The target was a YlbF family regulator from Pseudomonas.

Target sequence: MNIIALKQSAIDLREKLDFYKDKEPAAIALYQQLEHLISAAERGVFKEKMQARDIPGYRTFVESNLEQYSDLSKAYNNFFIELNDGRKSQAFEMLQEMLRKSRL

Starting minibinder: SALLRFYRLMVKIQKKYGLSKKEIEKMMKNTFENMRRYIKLLFGKSEEAKRLYKKADLIEKAMIKQFRKGPGKEAERELEESVEKIKKL

Co-folded model of the target and the binder:
Amino acid sequence: MNIIALKQSAIDLREKLDFYKDKEPAAIALYQQLEHLISAAERGVFKEKMQARDIPGYRTFVESNLEQYSDLSKAYNNFFIELNDGRKSQAFEMLQEMLRKSRL
Amino acid sequence: SALLRFYRLMVKIQKKYGLSKKEIEKMMKNTFENMRRYIKLLFGKSEEAKRLYKKADLIEKAMIKQFRKGPGKEAERELEESVEKIKKL
């Protein structure tokens, strides 16, 4: 797990949630779901990844109007991926293989 | 290949811990659900995301099919052939 990247992604996500919480009720709900994880990431206390199914907020995010805000989407996506250690996961490596051009 | 390495890992885990075929299939399905989650996060509702979902579904089905037939070099070879065809879609 990249603790530095995780901390920075948490800082970025908190900043965006603070900005949008006064504009969008769904941002308040997302913030409430994530605040304990954001705080833990900022303090550097994570020792191992979370499973994707255990990371809250995905359903709140995709079922709300928050997807329209590209900066908030980017911040949530980055935090999710770092918290899941997703860039080293089998699922992410398989996806990268599917994206590469094949040579015959 | 990351796809073949994942298949081999699932076979290894089954043998090491004595897990049922159903337990391993659940682990495979969970991993492909994580992949679909990453597709959504990275590509949204784009046409590229739609193509990737189709490929992921086909690869998942091919991998489970070969796993149900039992471990062996023929299963790996058939899976590799299916994966290469699906990647070109």

Every structure and binding outcome here was computed rather than measured.

My read on the first candidate, K87Y in the binder's fourth helix, was a predicted gain in affinity. The starting design had no reliable placement, so there were no earlier contacts to compare. The tyrosine hydrogen-bonded to target E97 and lay against M98 and K101, a mixed patch that plausibly suited a ring with a polar tip. This became the baseline.

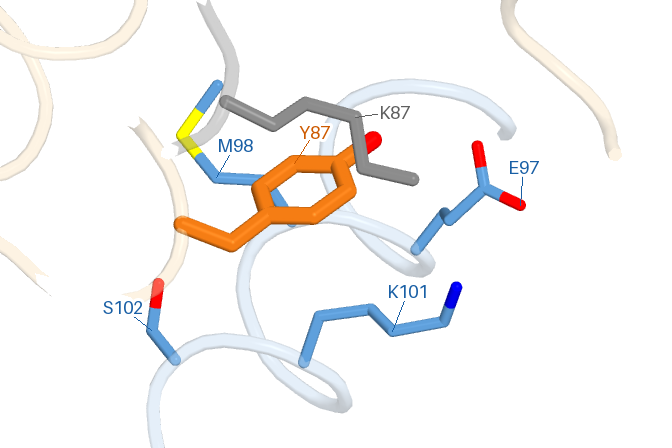
K87Y beside target E97, M98, K101 and S102, with the old side chain gray, the new one orange and target residues blue. Here and below, any dashes link polar atoms that lie close in one sampled model; the text goes by what most predictions agree on, which may be fewer bonds.

The binder with F6D and N34E was expected to bind about as avidly as the baseline. In helix 1, aspartate met target Q90 and M94 as phenylalanine had. In helix 2, binder E34 settled against target A91, while binder L3 lost target M94. Neither substitution was kept.

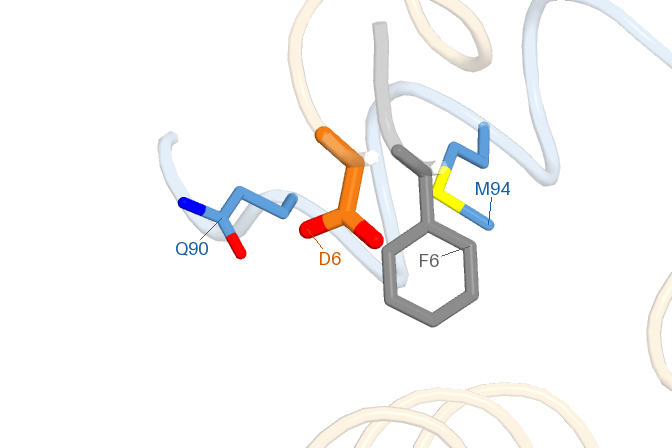
F6D beside target Q90 and M94.

L52F, in the binder's third helix, left predicted binding essentially unchanged. Either side chain covered target M98 and L99, so the ring apparently added little to what leucine supplied. Leucine stayed.

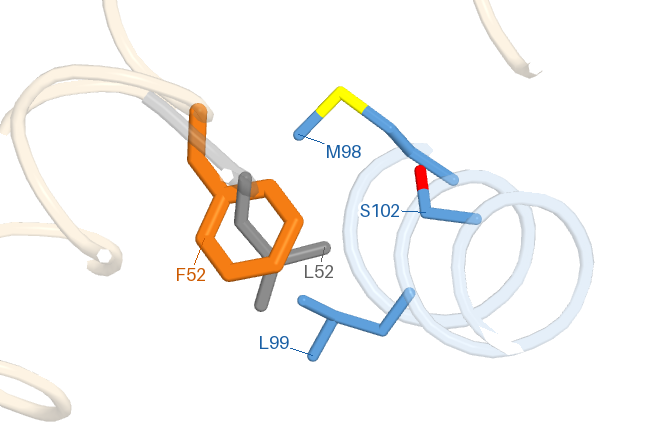
L52F near target M98, L99 and S102.

With K40R in helix 2, the modelled complex seemed far more tightly bound. Lysine had offered only a salt bridge to target E67. Arginine kept it, rested against target Y58 and V62, and hydrogen-bonded to the V62 backbone, probably because its broad guanidinium group can serve several partners at once. Nearby, binder L41 gained target F61. The substitution entered the baseline.

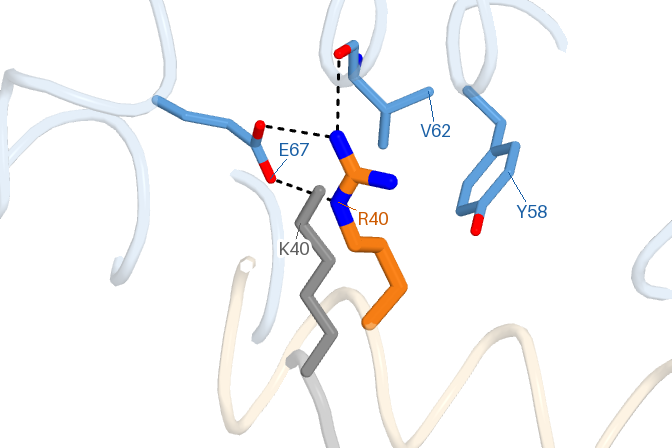
K40R among target Y58, V62 and E67.

The thing to know about L41H was that it greatly weakened the predicted interaction. This helix 2 leucine had nestled among target Y58, F61, Y76, N77 and F80. Histidine added a hydrogen bond to N77 but lost F61, suggesting that a polar ring was a poor trade in so aromatic a pocket. It was dropped.

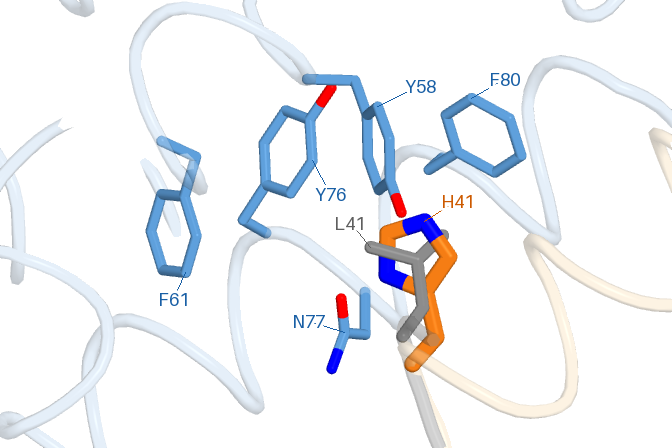
L41H among target Y58, F61, Y76, N77 and F80.

I read R40N as a large loss in predicted affinity. Asparagine, short and neutral, only grazed target Y58, V62 and E67, making neither the salt bridge nor the backbone hydrogen bond. The baseline kept arginine.

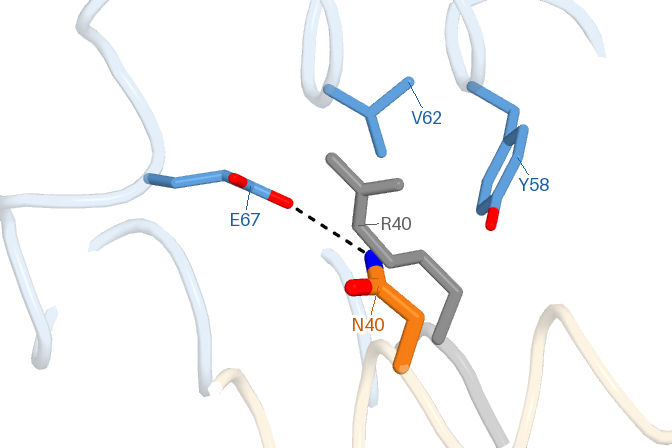
R40N with target Y58, V62 and E67.

The candidate carrying Y87R was predicted to hold the target about as well as the baseline. Arginine gave up tyrosine's hydrogen bond to target E97 and its contact with M98, and only brushed E97 and K101. Binder M35 and I59 picked up target M98, which may have compensated. Tyrosine was retained.

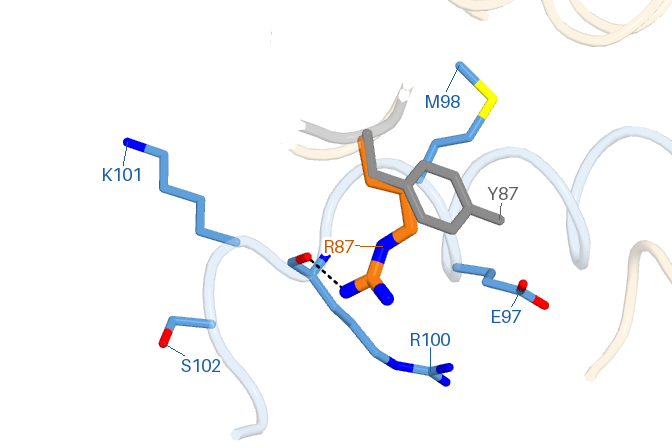
Y87R near target E97, M98, R100, K101 and S102.

Y38F, in the binder's second helix, strengthened predicted binding. Removing the hydroxyl cost a hydrogen bond to target N84, but the ring kept target F80, I81, A91 and F92 and added G86. This largely nonpolar site may have preferred a ring with no polar group to bury. Phenylalanine was carried forward.

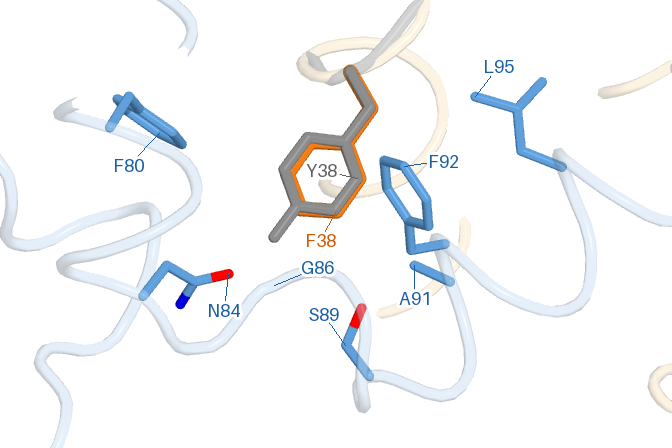
Y38F among target F80, N84, G86, S89, A91, F92 and L95.

With F38L and K45R together, the modelled complex looked far more loosely bound. Leucine no longer reached target F80 or G86. In the binder's loop, R45 traded a glancing contact with target E67 for a hydrogen bond to the target's V62 backbone. An underfilled site at binder position 38 was a plausible cause, but neither substitution was tested alone. Both were discarded.

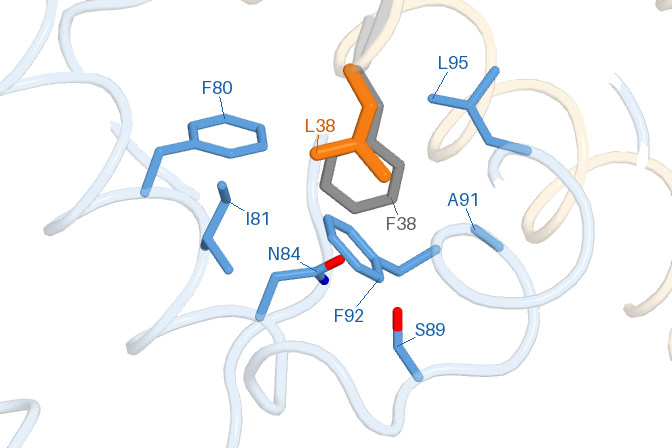
F38L among target F80, I81, N84, S89, A91, F92 and L95.

The main point about R40H was that it sharply weakened the computed interaction. Histidine still met target Y58 and V62 and hydrogen-bonded to E67, but the salt bridge and the bond to the V62 backbone were gone. Touching the same residues seemed insufficient without arginine's reach and charge, and R40 stayed.

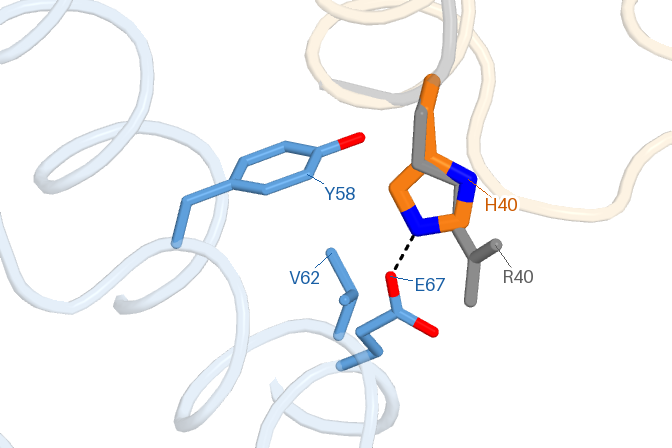
R40H beside target Y58, V62 and E67.

My reading of L41I with L52Y was a steep fall in predicted affinity. Isoleucine kept target N77 and F80 but lost Y58, F61 and Y76, whereas the tyrosine preserved leucine's contacts with target M98 and L99. Branching close to the backbone may have fitted the aromatic pocket badly, although the pairing left the blame uncertain. The baseline stood.

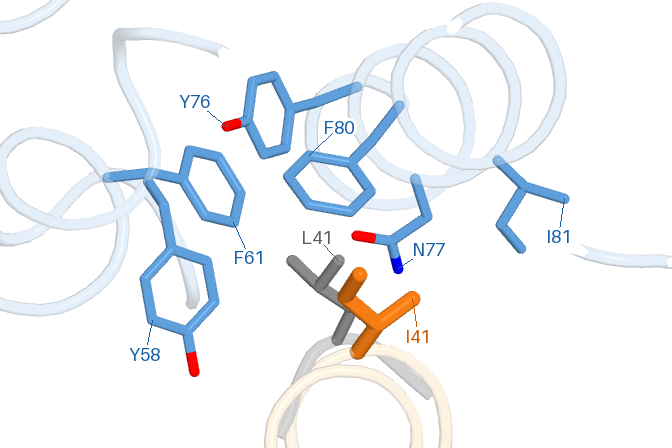
L41I among target Y58, F61, Y76, N77, F80 and I81.

A binder with K55T in helix 3 was expected to bind much as the baseline did. Threonine stayed against target M98 but lost lysine's hydrogen bond to S102. Other shifts, including a new salt bridge from binder E48 to target R103, may have evened things out. It was not adopted.

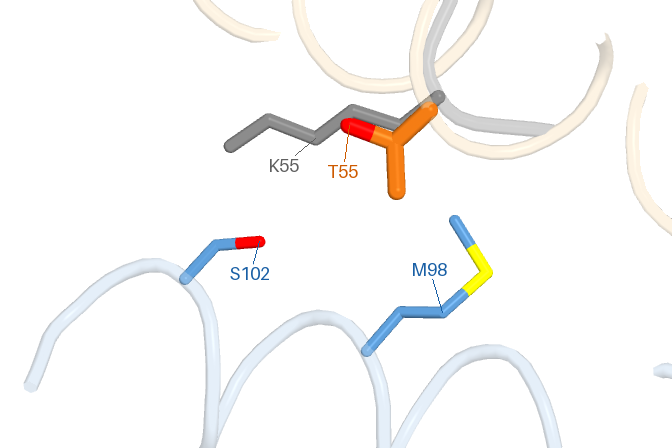
K55T beside target M98 and S102.

L41K in the binder weakened predicted binding severely. Lysine made only faint contact with target Y58 and left the rest of leucine's pocket, while neighbouring binder R40 lost its hold on target V62. The cost of burying a charge among aromatic rings was a likely reason. Leucine remained.

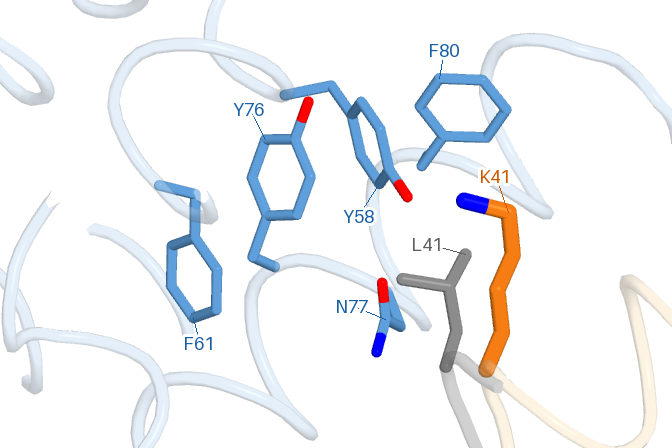
L41K with target Y58, F61, Y76, N77 and F80.

With F38E, the predicted complex seemed much looser. Glutamate lost target F80, I81 and G86 and merely skimmed S89, A91, F92 and L95. A carboxylate was presumably ill suited to the greasy surface that the ring had covered, and the candidate was set aside.

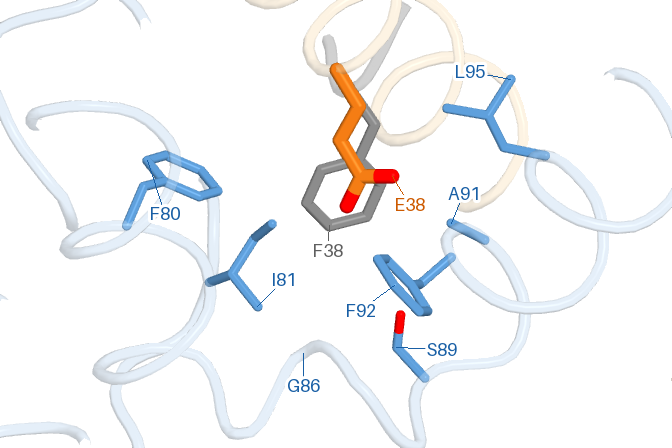
F38E among target F80, I81, G86, S89, A91, F92 and L95.

What mattered about K55S was that it left the modelled interaction about the same. Serine lost the hydrogen bond to target S102 and scarcely reached M98, which binder M35 and I59 now contacted. As with threonine, the lysine's bond looked dispensable, but the baseline was unchanged.

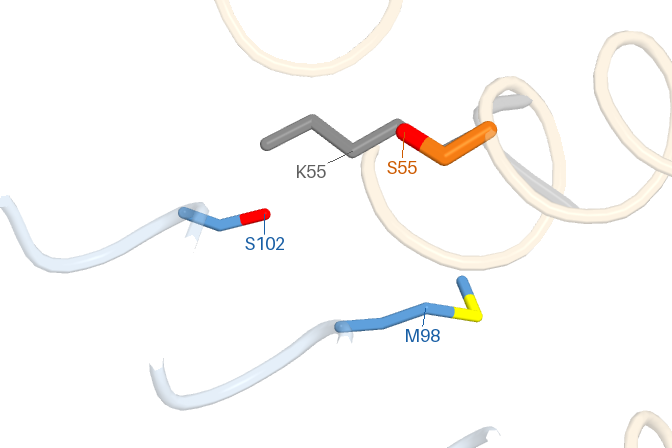
K55S beside target M98 and S102.

My read on R40K, a return to the starting residue, was a large predicted loss in affinity. Lysine hardly engaged target E67 and gave up Y58 and V62. Binder F38 and L41 also lost target F80 and F61, respectively. Positive charge alone apparently could not replace arginine, which was kept.

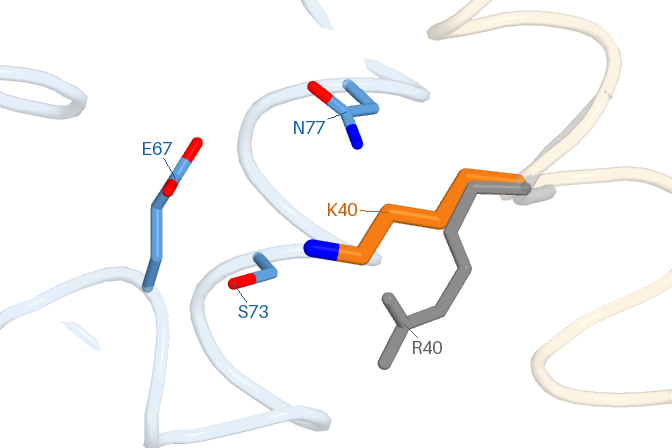
R40K, with the old binder laid onto the new pose, near target E67, S73 and N77.

The M35I binder was predicted to bind about as avidly as the baseline. This helix 2 position shifted from target M94 and L95 to A91 and M94, seemingly exchanging one nonpolar contact for a comparable one. Methionine stayed.

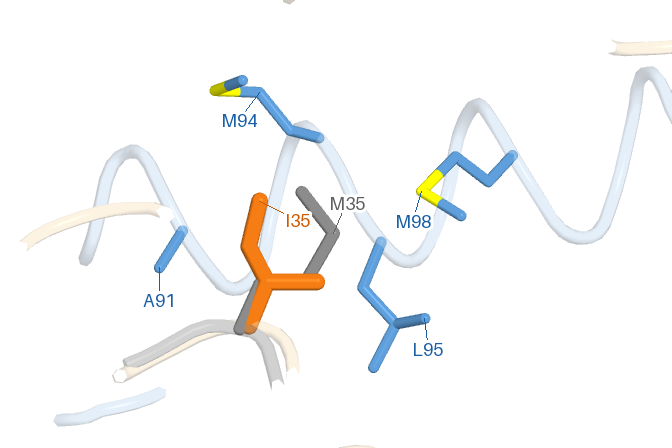
M35I near target A91, M94, L95 and M98.

N34D and E48L in the binder together strengthened predicted binding. Aspartate, like asparagine, only skirted target A52 and A91, though it also approached the positively charged R53. In helix 3, glutamate had just grazed target L99, whereas leucine lay against target L104, as binder R51 now did too. Added nonpolar contact, favorable charge or both could have helped, since the two were not separated. Both were kept.

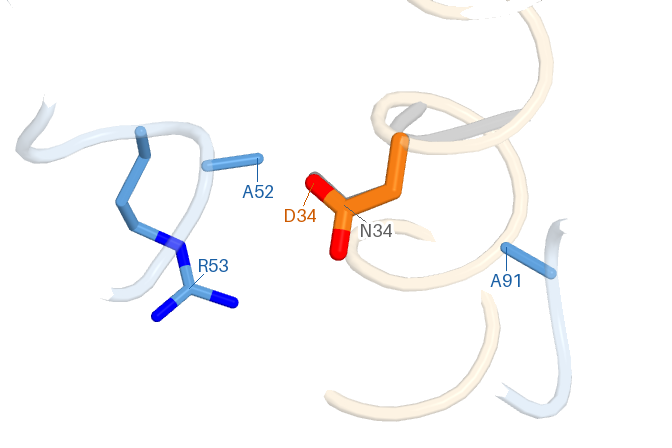
N34D near target A52, R53 and A91.

The best design overall combined N34D, Y38F, K40R, E48L and K87Y. It had a confidently modelled interface and was predicted to bind far better than the start.

Final sequence: SALLRFYRLMVKIQKKYGLSKKEIEKMMKNTFEDMRRFIRLLFGKSELAKRLYKKADLIEKAMIKQFRKGPGKEAERELEESVEKIYKL

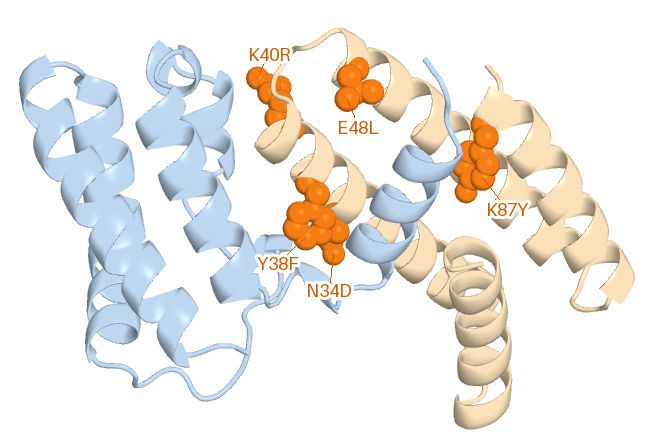
The whole final complex, with the target pale blue, the binder pale orange and side chains that differ from the start as orange spheres.

The predictions favored a binder anchored by three positions on helix 2. Position 38 did best as phenylalanine, against target F80, I81, A91 and F92. Position 40 called for arginine, linking target E67 and the V62 backbone while resting on Y58. Position 41 called for leucine, in the pocket of target Y58, F61, Y76 and F80. Around that core, they favored tyrosine over lysine at binder position 87, beside target E97, M98 and K101, with arginine doing about as well, and the pairing of binder D34 and L48.

Binder positions 6, 35, 52 and 55 each tolerated a substitution without a predicted gain. The choices to avoid were lysine, histidine or asparagine at 40, a polar or charged residue at 41, and an acid at 38. Even leucine at 38 and isoleucine at 41 deserved caution, although each was seen only alongside a second substitution.